The target, a PAS domain S-box protein from a Chitinophagaceae bacterium: MFTNTGHLVSLFENATEGIVITNRQGMIIMVNPAAARMFGYDAIDLAGKQLEVLIPDRYHHHHHELREGFYKQPSNRSMGQNRDLYGRKKDGSDLAVEVSLSHYRFDEELFVIAFIIDITRRKEIEANMVKQQKNWKKSAARSAASMQNWKPRWRKEP

The starting minibinder: SKSPMEMASEVIQYMADYIKEKKKSGSLNEEKLEKKGEEALEDLAEKLEKAKSNGNDLSPSEILKALIIVVLMGKIMIKKAMKEAKEEKQ

Predicted starting complex, target first:
């Protein structure tokens, strides 16, 4: 009876993206293991909590307003691609993320499903590349300046 | 052409309409709803396979998300409908 469904529930459990399902009130209904792991929670501890536990305090006012606007006129969207977007881990630290939102209505209730990508590694790689580029520019400038001031040894005689 | 997420939304709506009709007619049965949910998932898989065979370039990531969403929304809708049916008996 549930054999094929059980295999696909395993896809939710084993997905590498975080999956968080909330209701209209912003209460977390379900999370997969990837979401719990990336935010540093046990999954059972997240069910029933407000989504704002995953949002840095500095963003709560802005996020709350955006969420309320979404509930009035829902649309599927992606966030975090053009502007830094952060979640809050259980230990209080930032988690750099990209988020895709989908919504579904059933029996006059609105459900929102978030697919969450942890982009910490990508941002680390980007930061290292920018640092290496700056170091190359500094090295090139110092080398060019040294060559402009260079004198042949035979000209150093008094 | 329809994306996997659009196909998933159509399947979810079909399931929602089915549940509404069974609730209205008083024939709500959890086992039958779960079987219907499995059929809805198979319908999505079939639509995705047909779209692939027609030459559509479907993202594997979107295919996976579509399947996951149908399973999860199906479970949510069945659970909600059965809870409401129990409360109406009281």
């Amino acid at each position: 009876m549930f054999t094929n469904t059980g295999h696909l529930v395993s896809l939710f459990e084993n997905a590498t993206e975080g999956i968080v399902i909330t209701n209209r009130q912003g209460m977390i209904i379900m999370v997969n293991p990837a979401a719990a792991r990336m935010f540093g929670y046990d999954a059972i501890d997240l069910a029933g909590k407000q989504l704002e536990v995953l949002i840095p305090d500095r963003y709560h006012h802005h996020h709350h307003e955006l969420r309320e606007g979404f509930y009035k006129q829902p649309s599927n969207r992606s966030m975090g691609q053009n502007r830094d977007l952060y979640g809050r881990k259980k230990d209080g630290s930032d988690l750099a993320v990209e988020v895709s939102l989908s919504h579904y209505r059933f029996d006059e209730e609105l459900f929102v499903i978030a697919f969450i990508i942890d982009i910490t590694r990508r941002k680390e790689i980007e930061a290292n590349m920018v640092k290496q580029q700056k170091n190359w520019k500094k090295s090139a400038a110092r080398s060019a300046a040294s060559m402009q001031n260079w004198k042949p040894r035979w000209r150093k005689e008094p | 052409s329809k994306s996997p997420m659009e196909m998933a939304s159509e399947v979810i709506q079909y399931m929602a309409d089915y549940i509404k009709e069974k609730k209205k007619s008083g024939s709500l049965n959890e086992e039958k709803l779960e079987k219907k949910g499995e059929e809805a998932l198979e319908d999505l898989a079939e639509k995705l396979e047909k779209a692939k065979s027609n030459g559509n370039d479907l993202s594997p990531s979107e295919i996976l998300k579509a399947l996951i969403i149908v399973v999860l929304m199906g479970k949510i809708m069945i659970k909600k409908a059965m809870k409401e049916a129990k409360e109406e008996k009281q």

The site spans the target's helical L8, V9, L11 and F12, a largely hydrophobic sheet including Y104, F106, I113 and F115, and acidic E17 and D107 in loops. The binder meets it mainly with helix 3. All structures and binding effects here are computed, not measured.

What does K65R do to affinity? The binder's K65, in helix 3, forms a salt bridge with target E17 and rests on F115. Predicted affinity rises sharply. Arginine keeps both contacts and adds a hydrogen bond to target S100, probably because its broad guanidinium group can serve two partners. This design becomes the parent, the base for further mutations.

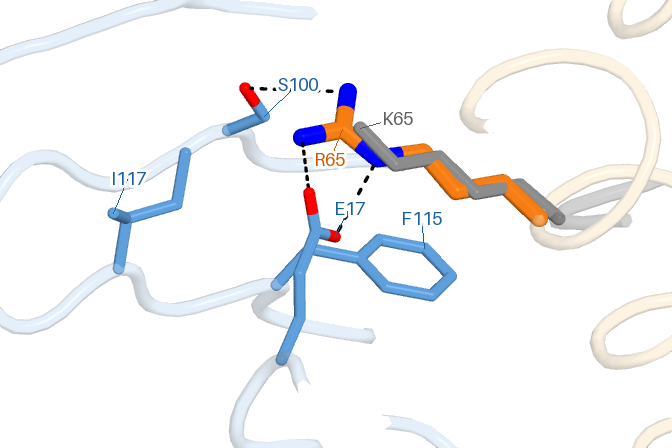
K65R near target E17, S100 and F115, with the old side chain gray, the new one orange and target residues blue. Throughout, dashed lines are the polar contacts of just the one model drawn; the description keeps to bonds found in a majority of the models.

Would you estimate that V71Y, replacing a helix 3 valine against target L8, strengthens, weakens or preserves binding? It strengthens it, by this estimate, and is kept. Tyrosine lies against target V9 and F12, likely covering more of that hydrophobic helix.

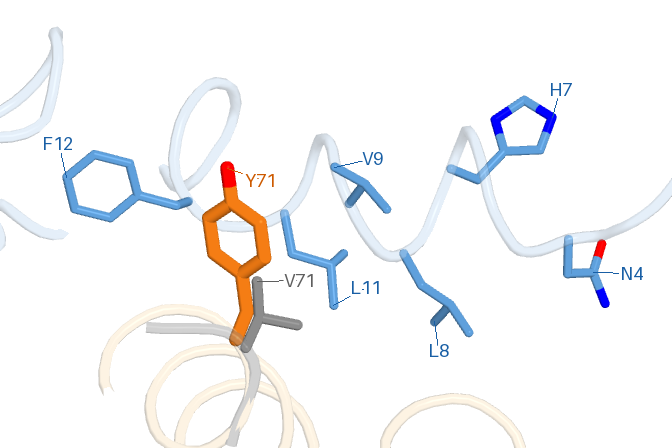
V71Y near target L8, V9 and F12.

Is binding diminished by L72W with K80H? In helix 3, L72 touches target F12 and M30, while K80 touches F106 and D107 and pairs with E109. Yes, the predicted loss is large, and the parent stays. Tryptophan finds no new partners, and histidine trades the salt bridge for a hydrogen bond to target D107. Crowding or lost charge could be responsible.

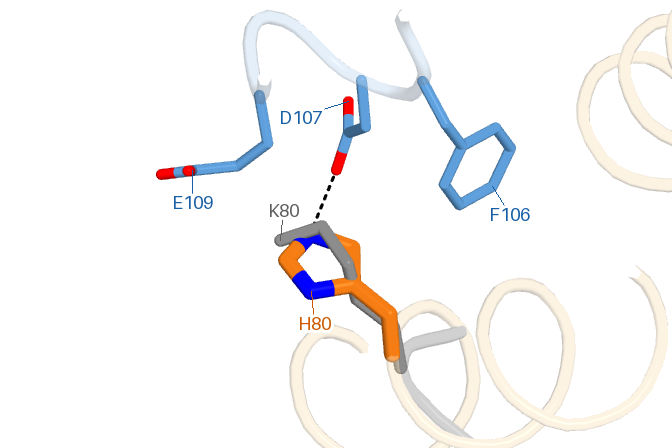
K80H near target F106, D107 and E109.

How does A16W, at a helix 1 alanine against target F106, affect affinity? It lowers the predicted affinity and is dropped. Tryptophan also reaches target D107, but binder I68 loses target F12 and other contacts shift, suggesting that the bulk disturbs the fit.

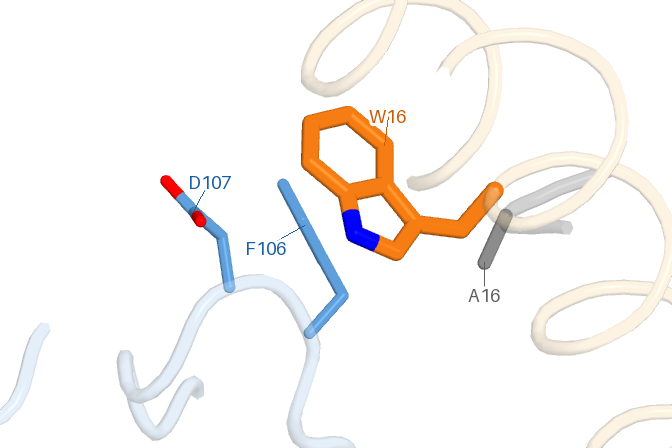
A16W near target F106 and D107.

What is your best estimate for E42M with I76V? E42, in helix 2, hydrogen-bonds to target T5; I76, in helix 3, touches target I21 and F111. Binding is predicted to strengthen, and both carry forward. Methionine rests on target N4, while valine retains only F111. These contacts do not explain the gain.

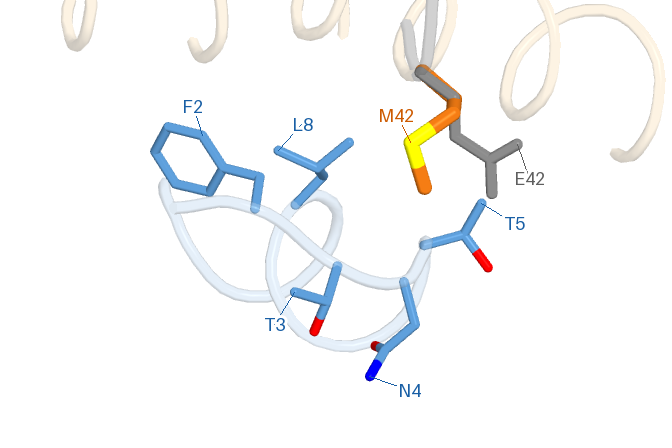
E42M near target N4 and T5.

Is binding diminished by R65N, replacing the arginine that engages target E17, S100 and F115? Yes, greatly in the prediction, so arginine stays. Asparagine touches only target F115, apparently too short for the polar partners.

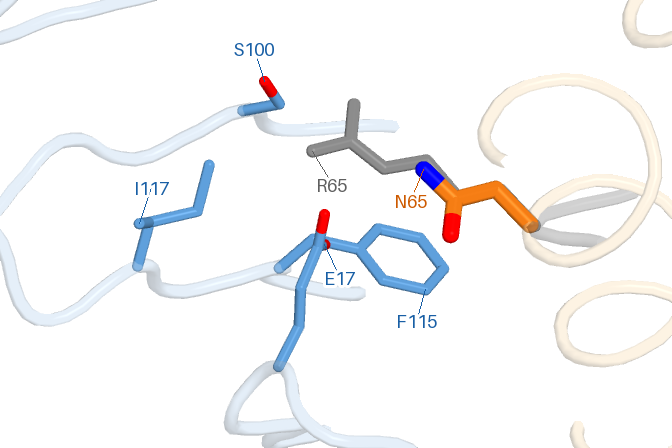
R65N near target E17, S100 and F115.

What does I12F do, where helix 1 meets target Y104? It sharply lowers predicted affinity and is discarded. The ring also touches target R105, but binder I68 and Y71 both lose target F12. Extra bulk may shift the binder off the target's helix.

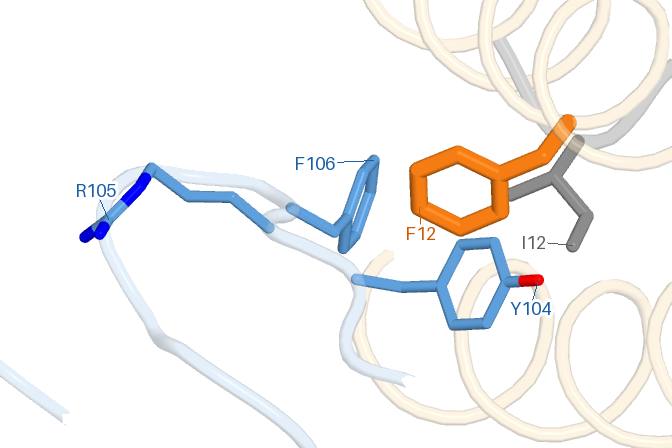
I12F near target Y104 and R105.

Could you estimate the effect of R65V with I68L? R65 engages target E17, S100 and F115; nearby I68 nestles among target L11, F12, I19 and F115. Predicted binding is far weaker, and neither is kept. The model cannot place this binder reliably, so new contacts are unknown. Valine's lack of a polar group may matter, as may leucine's different shape.

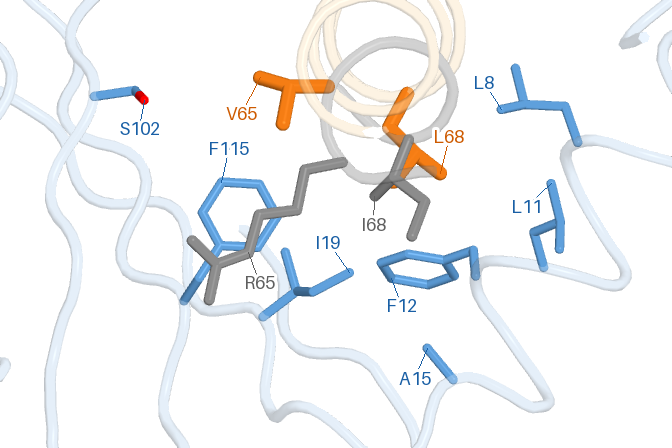
I68L and R65V near target L11, F12, I19 and F115.

Is binding diminished by I69Q with M73I? Both helix 3 residues touch target Y104 and I113, with I69 also on F115 and M73 on F111. Yes, predicted binding falls steeply, and the parent stands. Glutamine hydrogen-bonds to target S102 and the H103 backbone but leaves Y104 and F115; isoleucine keeps methionine's partners. Burying an amide or adding a branched side chain may be costly.

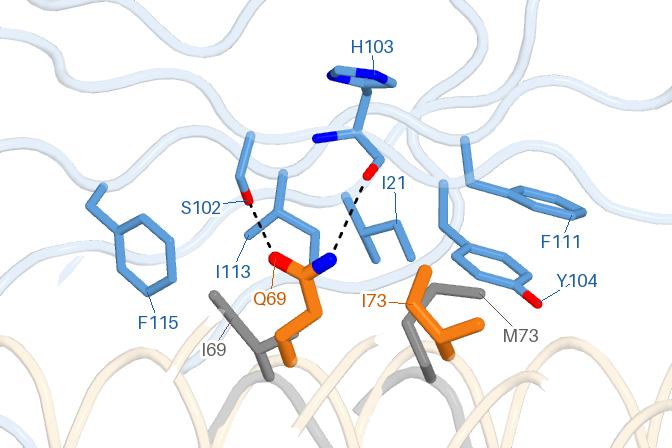
I69Q and M73I near target S102, Y104, F111 and I113.

What do L41G and S61R do together? L41, in helix 2, touches target L8; S61, in helix 3, has no consistent partner. They raise predicted affinity, giving a new parent. Glycine only grazes target L8, which binder Y71 now contacts, and R61 adds a salt bridge to target E17. That bridge plausibly helps, though neither mutation is tested alone.

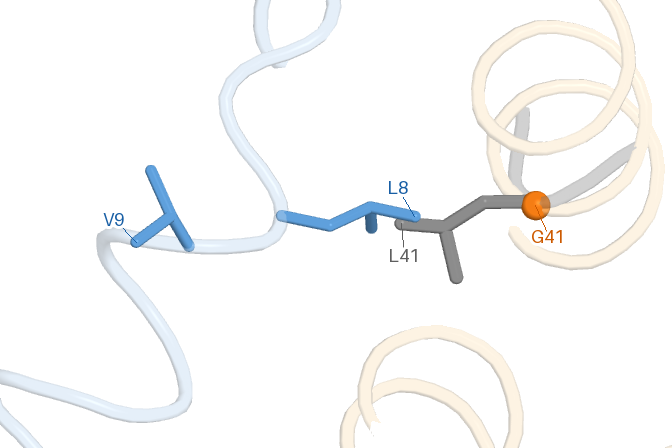
L41G near target L8 and V9.

Would you expect I69S, replacing the isoleucine on target Y104, I113 and F115, to strengthen, weaken or preserve binding? It roughly preserves it, by this estimate, and the parent is unchanged. Serine touches only target Y104. The tolerance suggests that lost packing at 69 alone does not explain the I69Q and M73I result.

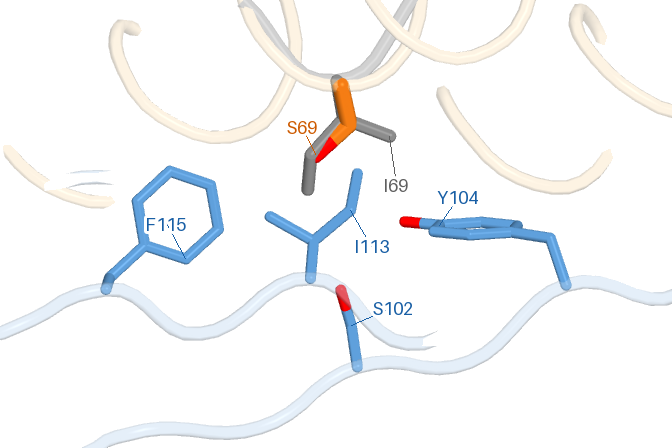
I69S near target Y104, I113 and F115.

Is binding diminished by I63L, at a helix 3 residue that just brushes target F2? No, predicted binding is essentially undiminished, though the mutation is not adopted. Leucine makes no lasting contact, and binder A45 and L67 also lose target F2, so this edge seems to contribute little.

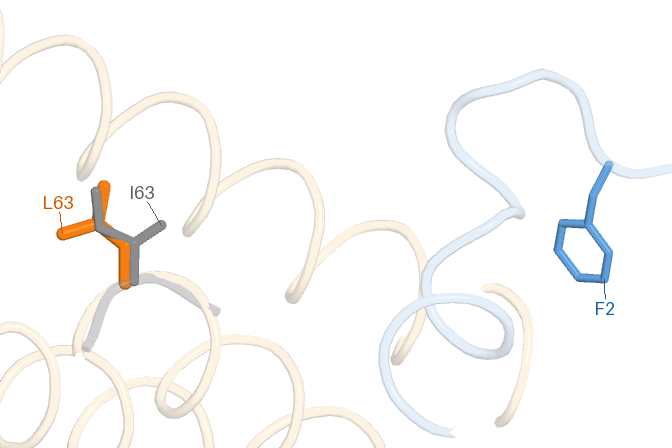
I63L near target F2.

What happens to affinity with K20H and R65I? K20, in helix 1, leans on target F106, and R65 engages target E17, S100 and F115. Predicted affinity drops sharply, and both are dropped. No reliable bound structure emerges. Isoleucine cannot hydrogen-bond to target E17, a possible cause, but K20H may contribute.

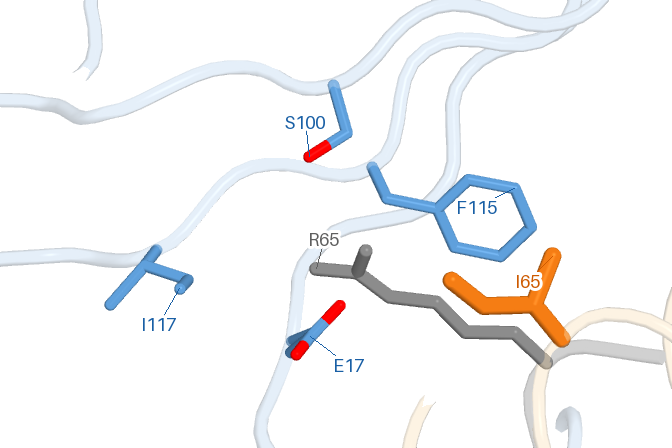
R65I near target E17, S100 and F115.

What would you estimate for S9G, where a helix 1 serine skims target Y104? Binding is preserved, by this estimate, and the parent stays. Glycine makes similarly faint contact, so the hydroxyl probably adds little.

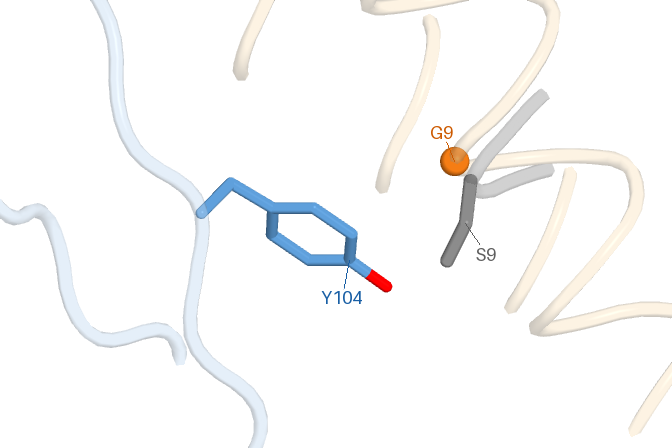
S9G near target Y104.

Is binding diminished by E49D with R65H? E49, in helix 2, touches target M1, while R65 engages target E17, S100 and F115. No, it is predicted to be about the same, and the parent is retained. Aspartate loses target M1; histidine stays on F115 and hydrogen-bonds to E17. That bond may suffice now that binder R61 also supplies a positive charge.

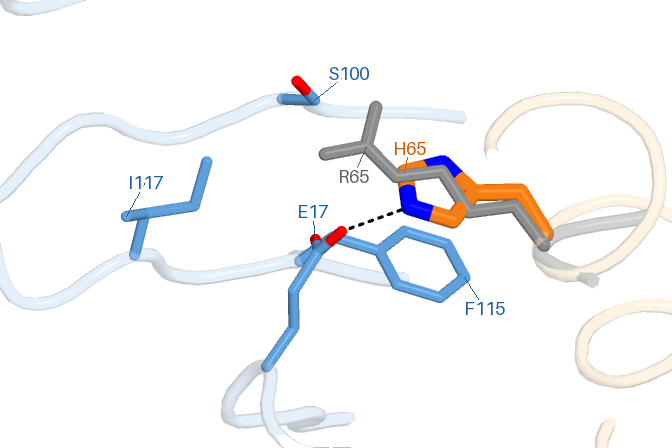
R65H near target E17, S100 and F115.

What does R65D do at that same contact with target E17, S100 and F115? It greatly lowers predicted affinity and is set aside. Aspartate retains only target F115, and its negative charge probably repels E17.

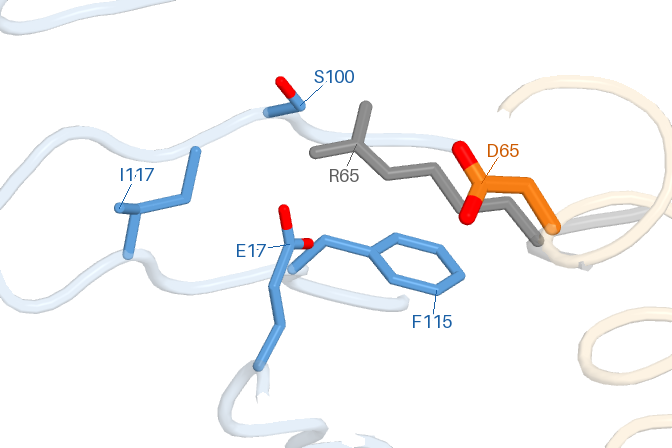
R65D near target E17, S100 and F115.

Could you estimate how I19E with E49D changes binding? The binder's I19, in helix 1, lightly touches target F106, and E49 touches target M1. Binding weakens greatly, by this estimate, with no trustworthy placement, and neither is kept. E49D was tolerated alongside R65H, so suspicion falls on I19E, which may put a charge in hydrophobic surroundings.

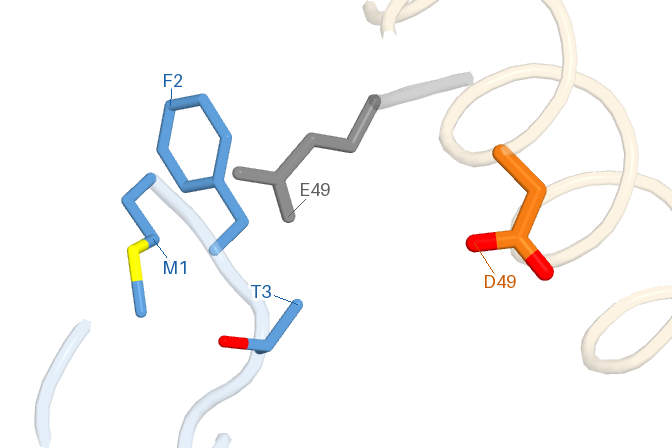
E49D near target M1, F2 and T3, with the variant laid onto the parent's pose.

The best design carries L41G, E42M, S61R, K65R, V71Y and I76V. It has a confidently modelled interface and is predicted to bind far better than the start.

Its sequence: SKSPMEMASEVIQYMADYIKEKKKSGSLNEEKLEKKGEEAGMDLAEKLEKAKSNGNDLSPREILRALIIVYLMGKVMIKKAMKEAKEEKQ

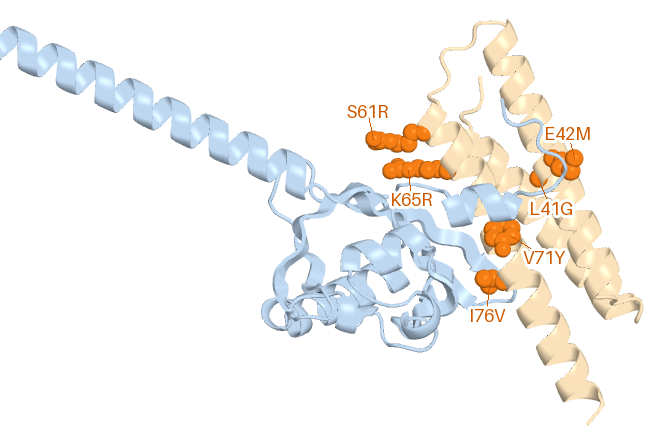
The whole final complex, with the target pale blue, the binder pale orange and side chains that differ from the start as orange spheres.

The predictions favor a binder whose helix 3 combines hydrophobic packing with polar contacts to target E17. Arginine suits binder position 65, reaching target E17 and S100 while lying on F115. Histidine appears tolerable there with R61 present, whereas asparagine, aspartate and the designs containing valine or isoleucine fare poorly. Tyrosine at binder 71 suits the target's L8, V9 and F12. Binder I68, L72 and M73 supply central packing and K80 pairs with target E109; all are best retained, although each is changed only alongside another mutation.

The predictions disfavor large aromatics at binder 12 and 16, opposite target Y104 and F106, and probably an acid at binder 19. Binder positions 9, 49, 63 and even the well-packed 69 appear to accept the small or conservative replacements tried.